Mutating a minibinder against a CoA-binding protein

The target was a CoA-binding protein from the bacterial candidate phyla.

Target sequence: MKIALFGASPRPDSLALKIQNHTISWNQTFLPINPKYEEIDGIKTYPDLTSLPEMPDLVVFMTNPQISLTLLDQVATKKVKKVWFQPGSFDDSVISKAETLGLKINTTHCILVAPQNLVEEFVNKD

Starting minibinder sequence: QSEEAKEKIREALKEFSNESRFKSEYEAIEFLREKVKEAKEIGADMKMIEAAIMYYEYYVKEGSDQYKGVRKWIRNVKKELGQ

Co-folded model of the target and the binder:
């Protein structure tokens, strides 16, 4: 499973870094996205979704809702269908846009505590 | 999760949703922590609510208004429990 993260952060106490370490512990490919950084904890970091070297299976959001709203355009352009919103990353406008774009979304589980098989089932379900 | 545990969680989330009940966001966090502790004593799986507390406290400490979005996320969790 290839997991991209909008809002990746190198800050030691950030929840974004916890997500990075958590998904790496699943032995999954992690693709951090943040234009501020070239690398986070030894992992090459990308400025946007379209510059990723691989097609992600899942895009996770750790951005504020206004930024999340804008970034959904990149998800649509890249043709990724599976989106996972962390707590605090969405509002009604973000959800409406994601649904209009035909995306399958999670708004009820946190990737830090969801079982790995639940995330895999979400990704693989048509 | 027993029906007793689900009801206890629903009541706690209902009280937490009443923002005027709390003098500060830190008081609201402590209220929810106490209710999580009580629910766990009767066998509830509180992992999702514990995650919500972690995000809520993180955003409050950062001075970010994203804690408001965590309250919305909690309402979605409550809806799944309360059906």
């Amino acid at each position: 499973m290839k997991i991209a993260l909008f809002g990746a952060s190198p800050r030691p106490d950030s929840l974004a870094l916890k997500i990075q370490n958590h998904t790496i512990s699943w032995n999954q490919t992690f693709l951090p996205i943040n234009p501020k950084y070239e690398e986070i904890d030894g992992i090459k970091t990308y400025p946007d979704l379209t510059s990723l070297p691989e097609m992600p299976d899942l895009v996770v959001f750790m951005t504020n809702p206004q930024i999340s709203l804008t970034l959904l355009d990149q998800v649509a352009t890249k043709k990724v269908k599976k989106v996972w919103f962390q707590p605090g990353s969405f509002d009604d406008s973000v959800i409406s846009k994601a649904e209009t774009l035909g995306l399958k979304i999670n708004t009820t589980h946190c990737i830090l505590v969801a079982p790995q098989n639940l995330v895999e089932e979400f990704v693989n379900k048509d | 999760q027993s029906e007793e545990a689900k009801e206890k969680i629903r009541e706690a989330l209902k009280e937490f949703s009443n923002e005027s009940r709390f003098k500060s966001e830190y008081e609201a966090i402590e209220f929810l922590r106490e209710k999580v502790k009580e629910a766990k004593e009767i066998g509830a799986d509180m992992k999702m609510i514990e995650a919500a507390i972690m995000y809520y406290e993180y955003y409050v400490k950062e001075g970010s208004d994203q804690y408001k979005g965590v309250r919305k996320w909690i309402r979605n969790v409550k809806k799944e429990l309360g059906q």

All structures and binding changes described here came from a computer model's assessment of each variant's interface, and none was measured.

1. The first step was A51M, in the binder's third helix, where the small alanine rested against target residues C110 and V113. The calculation disfavored it, so the starting design remained the running best. Methionine kept both contacts and reached the target's P87, but binder M48 came away from target H109 and C110, and binder Y59 lost a hydrogen bond to the P87 backbone. The longer side chain probably crowded the site and displaced its neighbors.

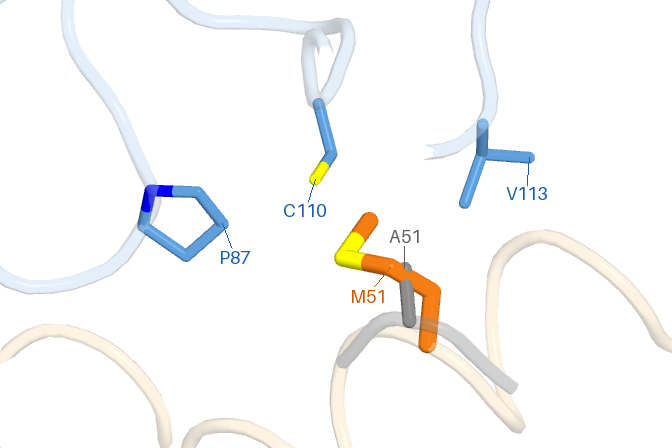
A51M is shown with target P87, C110 and V113, the old side chain in gray, the new in orange and the target residues in blue. These views use one predicted model apiece and draw its polar contacts as dashes; the text counts only contacts that most of the models share.

2. M48G removed a third-helix side chain that lay against target H109, C110 and V113. Predicted binding was about the same, and the mutation was not kept. Glycine made no lasting contact, and binder W73 and E80 lost their hydrogen bonds to target T107 and T108, although W73 now leaned on T107. The methionine's nonpolar contacts apparently added little.

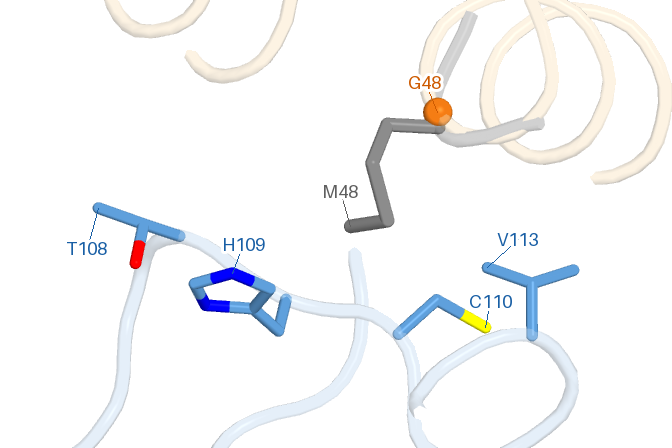
M48G is shown with target T108, H109, C110 and V113.

3. E25D+M48N changed a second-helix glutamate that did not engage the target, along with the same methionine beside target H109, C110 and V113. The pair was predicted to bind more tightly and became the running best. N48 stayed against H109 and formed hydrogen bonds to the target backbone at T108 and C110, while binder Y55 lost touch with target L112. D25 made no contact. A short amide suits exposed backbone, making N48 the likelier cause, but neither mutation was tried alone.

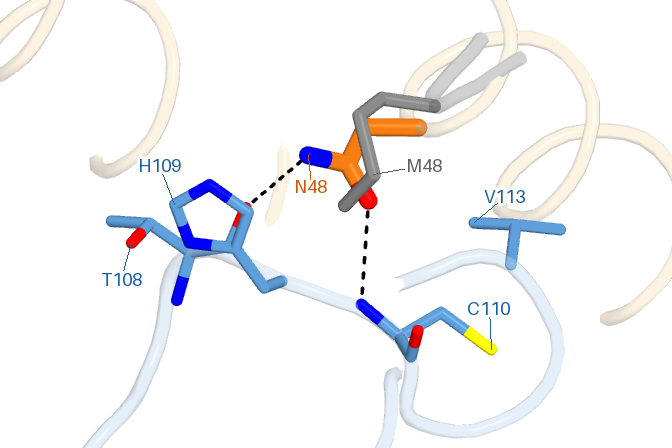
M48N is shown with target T108, H109, C110 and V113.

4. Y55F took the hydroxyl off a third-helix tyrosine that sat among target L15, M62, Q86, P87 and C110 and was hydrogen-bonded to Q86. The calculation favored this mutation, and it was carried forward. Phenylalanine gave up the hydrogen bond but kept all those neighbors and regained target L112. In this largely nonpolar pocket, the bond may not have repaid the cost of stripping water from the hydroxyl.

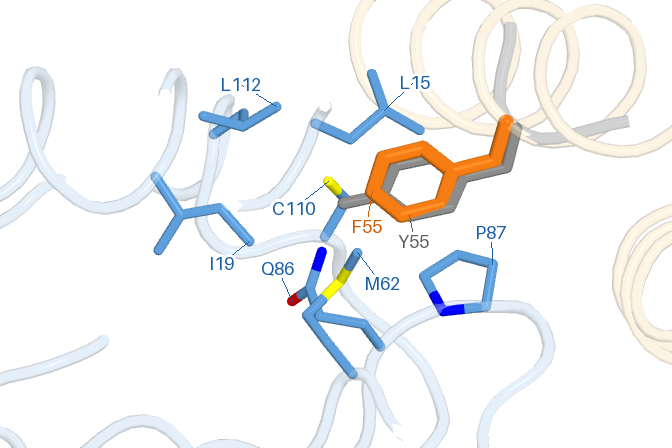
Y55F is shown with target L15, I19, M62, Q86, P87, C110 and L112.

5. Next came M54E, at the adjacent binder position, where methionine touched target L15. The model saw little difference, and M54 was retained. Glutamate left L15 and formed a salt bridge with target K18. One modest interaction seemed to have been traded for another of similar worth.

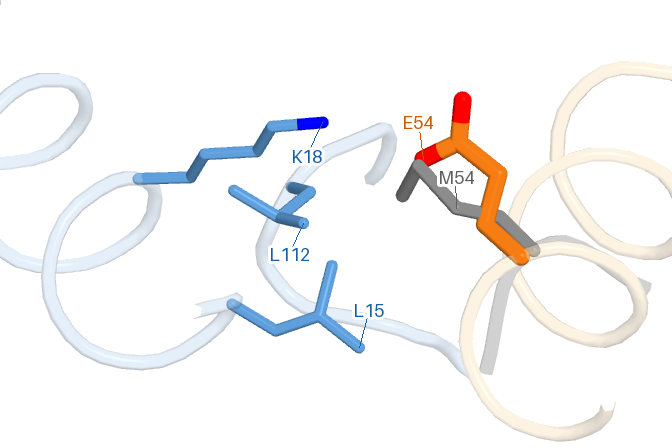
M54E is shown with target L15, K18 and L112.

6. E27D shortened an acidic side chain in the binder's second helix that had no regular partner on the target. Predicted binding was essentially unchanged, and the running best stood. Aspartate made no contact either, so an unchanged charge away from the interface presumably had little to affect.

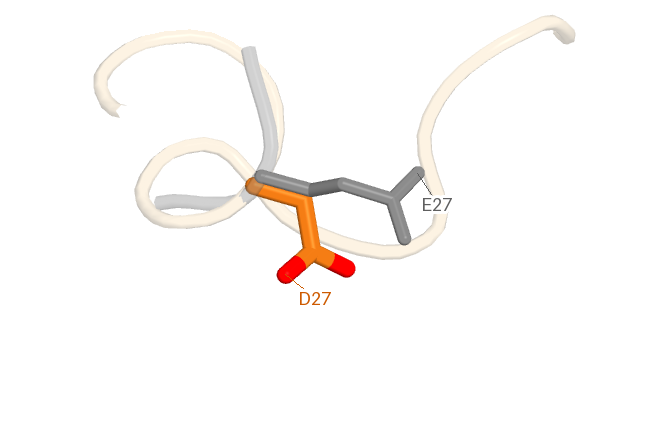
E27D is shown, with no target residue near enough to draw.

7. Q66N shortened a fourth-helix glutamine that lay against target N64 and made a hydrogen bond to the backbone of target G88. This variant was predicted to bind far more weakly and was discarded. Asparagine still touched N64, but the bond to G88 was gone. Since both residues end in an amide, the likely problem was reach: one methylene fewer left the group short of its partner.

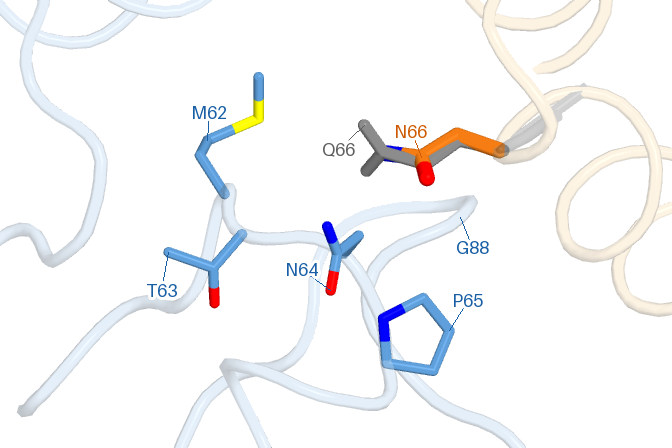
Q66N is shown with target M62, T63, N64, P65 and G88.

8. W73K replaced a fourth-helix tryptophan that spread across target P87, F90 and T108 and donated a hydrogen bond to the backbone of T107. By the model, the variant was much less likely to bind, and it was dropped. It could not be placed reliably on the target, so its contacts were unknown. A thin, flexible, charged side chain was probably a poor substitute for a broad ring lying against proline and phenylalanine.

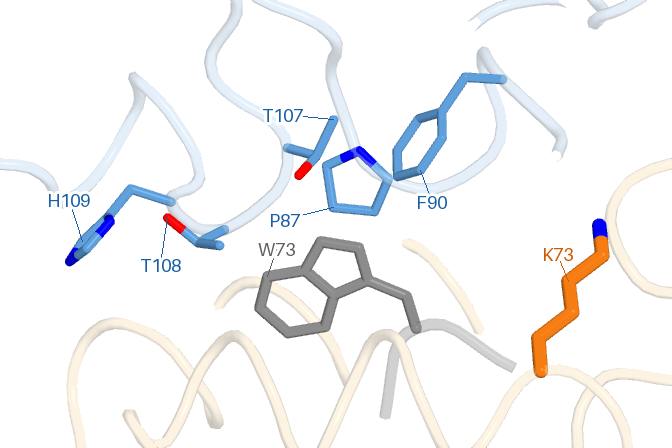
W73K, laid onto the earlier design's pose, is shown with target P87, F90, T107, T108 and H109.

9. Q66T returned to the binder glutamine that touched target N64 and bonded to the G88 backbone. The calculation strongly disfavored it, and Q66 stayed. Threonine touched G88 without a hydrogen bond and lost N64; new contacts from binder W73 to target T107 and H109 did not make up the difference. As with asparagine, a shorter polar side chain seemed unable to supply the backbone bond.

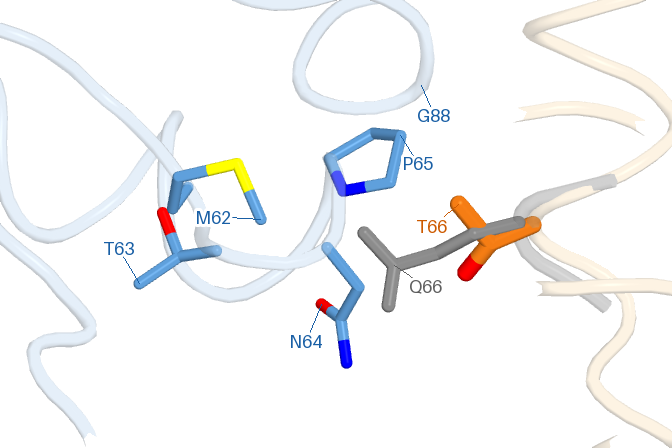
Q66T is shown with target M62, T63, N64, P65 and G88.

10. A51V+F55I altered two residues a turn apart in the third helix. The alanine touched target C110 and V113, and the phenylalanine touched L15, M62, Q86, P87, C110 and L112. Predicted binding held roughly level, and the pair was not adopted. Isoleucine kept only L15 and P87, whereas valine added L112 to the alanine's contacts. Binder Y59 also reached target L15, and binder W73 reached H109. Growth at one position may have offset shrinkage at the other, though the separate effects were not established.

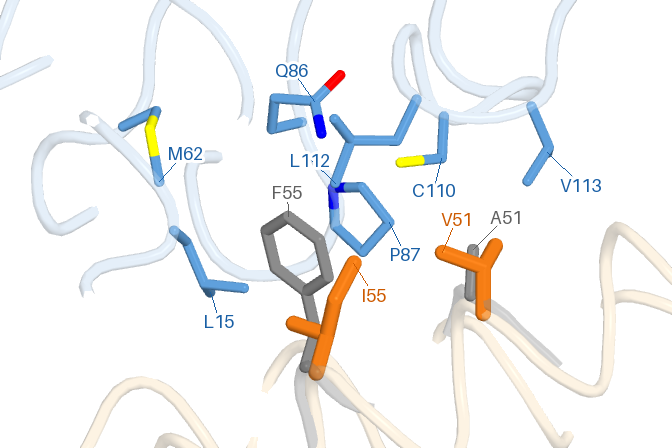
A51V+F55I is shown with target L15, M62, Q86, P87, C110, L112 and V113.

11. A52G removed a methyl group from the third helix, at a position that did not engage the target. The variant was more likely to bind, by the model, and became the running best. Glycine made no contact of its own, and the only addition was between binder W73 and target H109. That contact had also appeared in steps 9 and 10 without a gain, so it did not explain the result. Glycine usually destabilizes helices, but here it may have let the binder's helices settle differently.

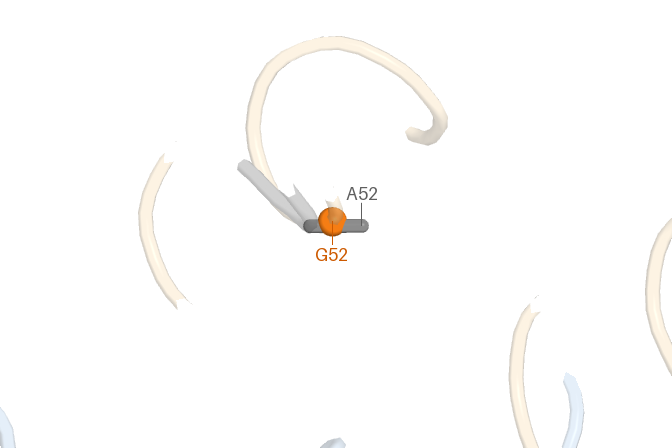
A52G is shown, with no target residue near enough to draw.

12. Y58S replaced a third-helix tyrosine whose ring rested on target S14 and L15. Binding was predicted to be weaker, and the mutation was set aside. Serine touched only L15. Elsewhere, binder Y59 gained a hydrogen bond to the target backbone at P87, and binder Q66 gained bonds to it at M62 and T63. These evidently did not compensate, perhaps because a small polar residue covered the nonpolar L15 poorly.

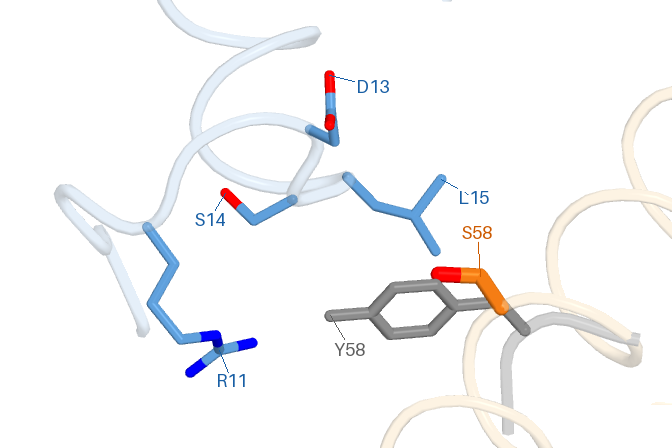
Y58S is shown with target R11, D13, S14 and L15.

13. G69I added a branched side chain to the fourth helix, where glycine only grazed target G88 and F90. The calculation disfavored the change, so the glycine stayed. Isoleucine pressed against target P65 and G88, and binder E62 ended up near the like-charged target D13. The added bulk may have nudged the binder into a less comfortable position, with electrostatic repulsion as one cost.

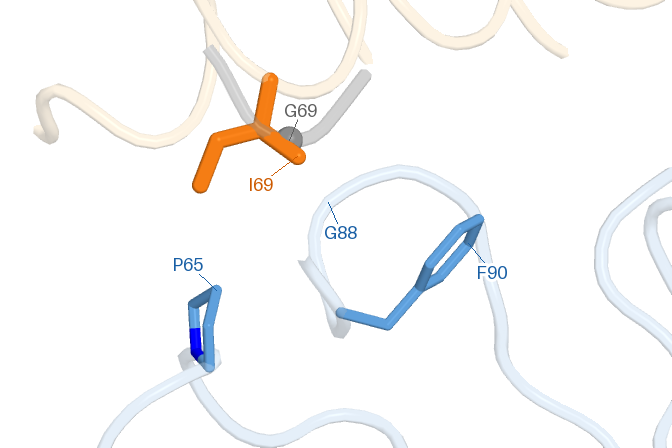
G69I is shown with target P65, G88 and F90.

14. Q66M+E80K changed two fourth-helix residues. The glutamine touched target N64 and bonded to the G88 backbone, while the glutamate lay against target T108 and was hydrogen-bonded to it. The model rated the pair less likely to bind, and it was not kept. Methionine touched target T63 and N64 but lacked the amide for the G88 bond, and lysine lost T108 altogether. Either loss could have been responsible, although the first matched the pattern of steps 7 and 9.

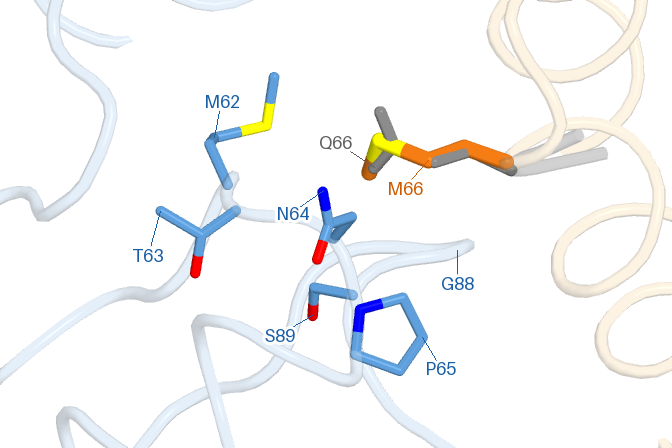
Q66M is shown with target M62, T63, N64, P65, G88 and S89.

15. W73F+N76E also fell in the fourth helix. The tryptophan now covered target P87, F90, T108, H109 and C110, and the asparagine made a hydrogen bond to target T107. This pair was predicted to bind more weakly, leaving the running best in place. Phenylalanine exchanged C110 for T107, and glutamate kept the T107 bond while meeting target F90 and I95. Binder V70 lost target P87, and binder Q66 gained bonds to the backbone of target M62 and T63. The smaller ring may have fitted less well, or the new charge may have been ill suited to nonpolar neighbors; the step could not distinguish the two.

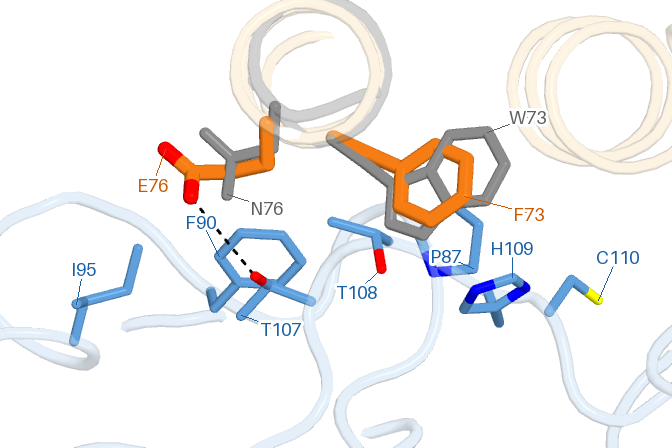
W73F+N76E is shown with target P87, F90, I95, T107, T108, H109 and C110.

16. Y58L revisited the binder tyrosine over target S14 and L15. The calculation neither favored nor disfavored it appreciably, and Y58 was retained. Like serine in step 12, leucine touched only L15. Their different outcomes suggested that nonpolar bulk beside L15 mattered more than an aromatic ring or the S14 contact.

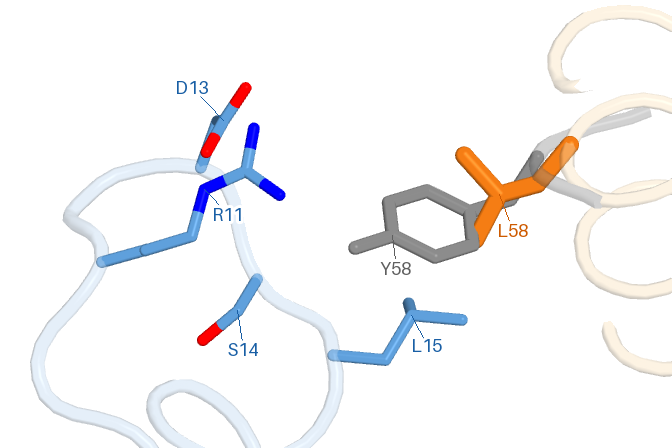
Y58L is shown with target R11, D13, S14 and L15.

17. N48P replaced the binder asparagine that touched target H109 and bonded to the backbone of T108 and C110. The variant was less likely to bind, by the model, and was not adopted. Proline made neither bond and merely brushed T108. Binder A51 lost target V113 and binder V70 lost target P87, although binder Y59 gained contacts with P87 and G88, including a hydrogen bond to the P87 backbone. Losing the amide probably hurt, and the rigid ring may also have shifted the helix.

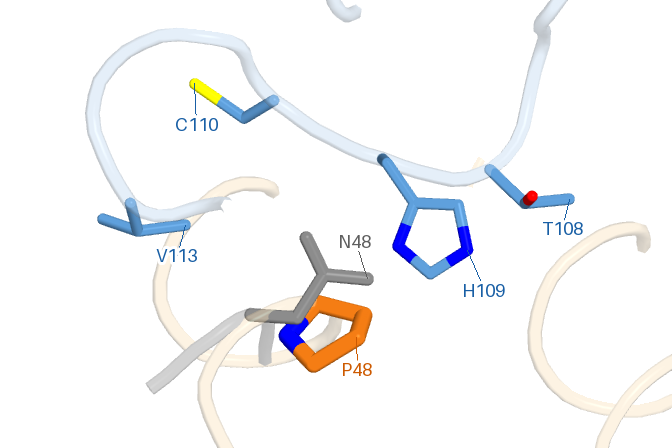
N48P is shown with target T108, H109, C110 and V113.

The best design overall was the running best from step 11, which carried E25D+M48N+A52G+Y55F. It was predicted to bind much more tightly than the starting design, and its interface was modelled with confidence.

Final minibinder sequence: QSEEAKEKIREALKEFSNESRFKSDYEAIEFLREKVKEAKEIGADMKNIEAGIMFYEYYVKEGSDQYKGVRKWIRNVKKELGQ

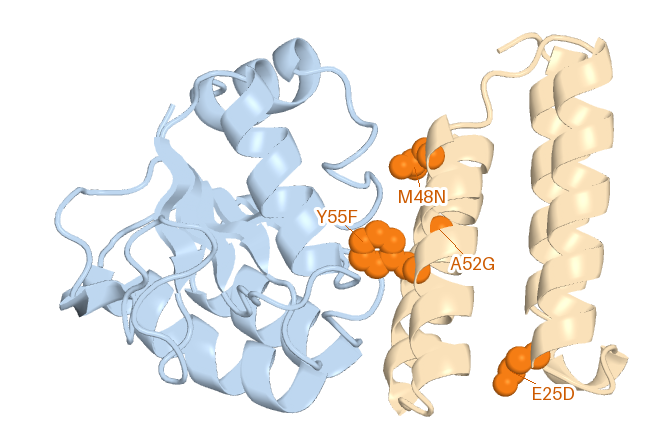
The whole final complex is shown with the target in pale blue, the binder in pale orange and the side chains that differ from the start as orange spheres.

The predictions favored a binder that presented its third and fourth helices to this target, combining nonpolar packing with hydrogen bonds to exposed backbone. The most sensitive binder positions were 66, which needed glutamine's length and amide to reach target G88, and 73, which did best with tryptophan across the surface around target P87 and F90. At binder position 55, phenylalanine was favored over tyrosine in the pocket formed by target L15, M62, P87, C110 and L112. Position 58 needed a sizable hydrophobic side chain, tyrosine or leucine, beside target L15. Asparagine at 48, bonded to the target backbone at T108 and C110, was part of a favored pair of mutations, and glycine was preferred to alanine at 52 for reasons that remained unclear. Binder N76 and E80 supplied hydrogen bonds to target T107 and T108, though neither was tested alone.

The predictions argued against shortening binder residue 66, putting lysine at 73, serine at 58 or proline at 48, and adding bulk in the form of methionine at 51 or isoleucine at 69. Extra contacts alone were a poor guide: what this target appeared to reward was a side chain of the size and polarity that suited its site.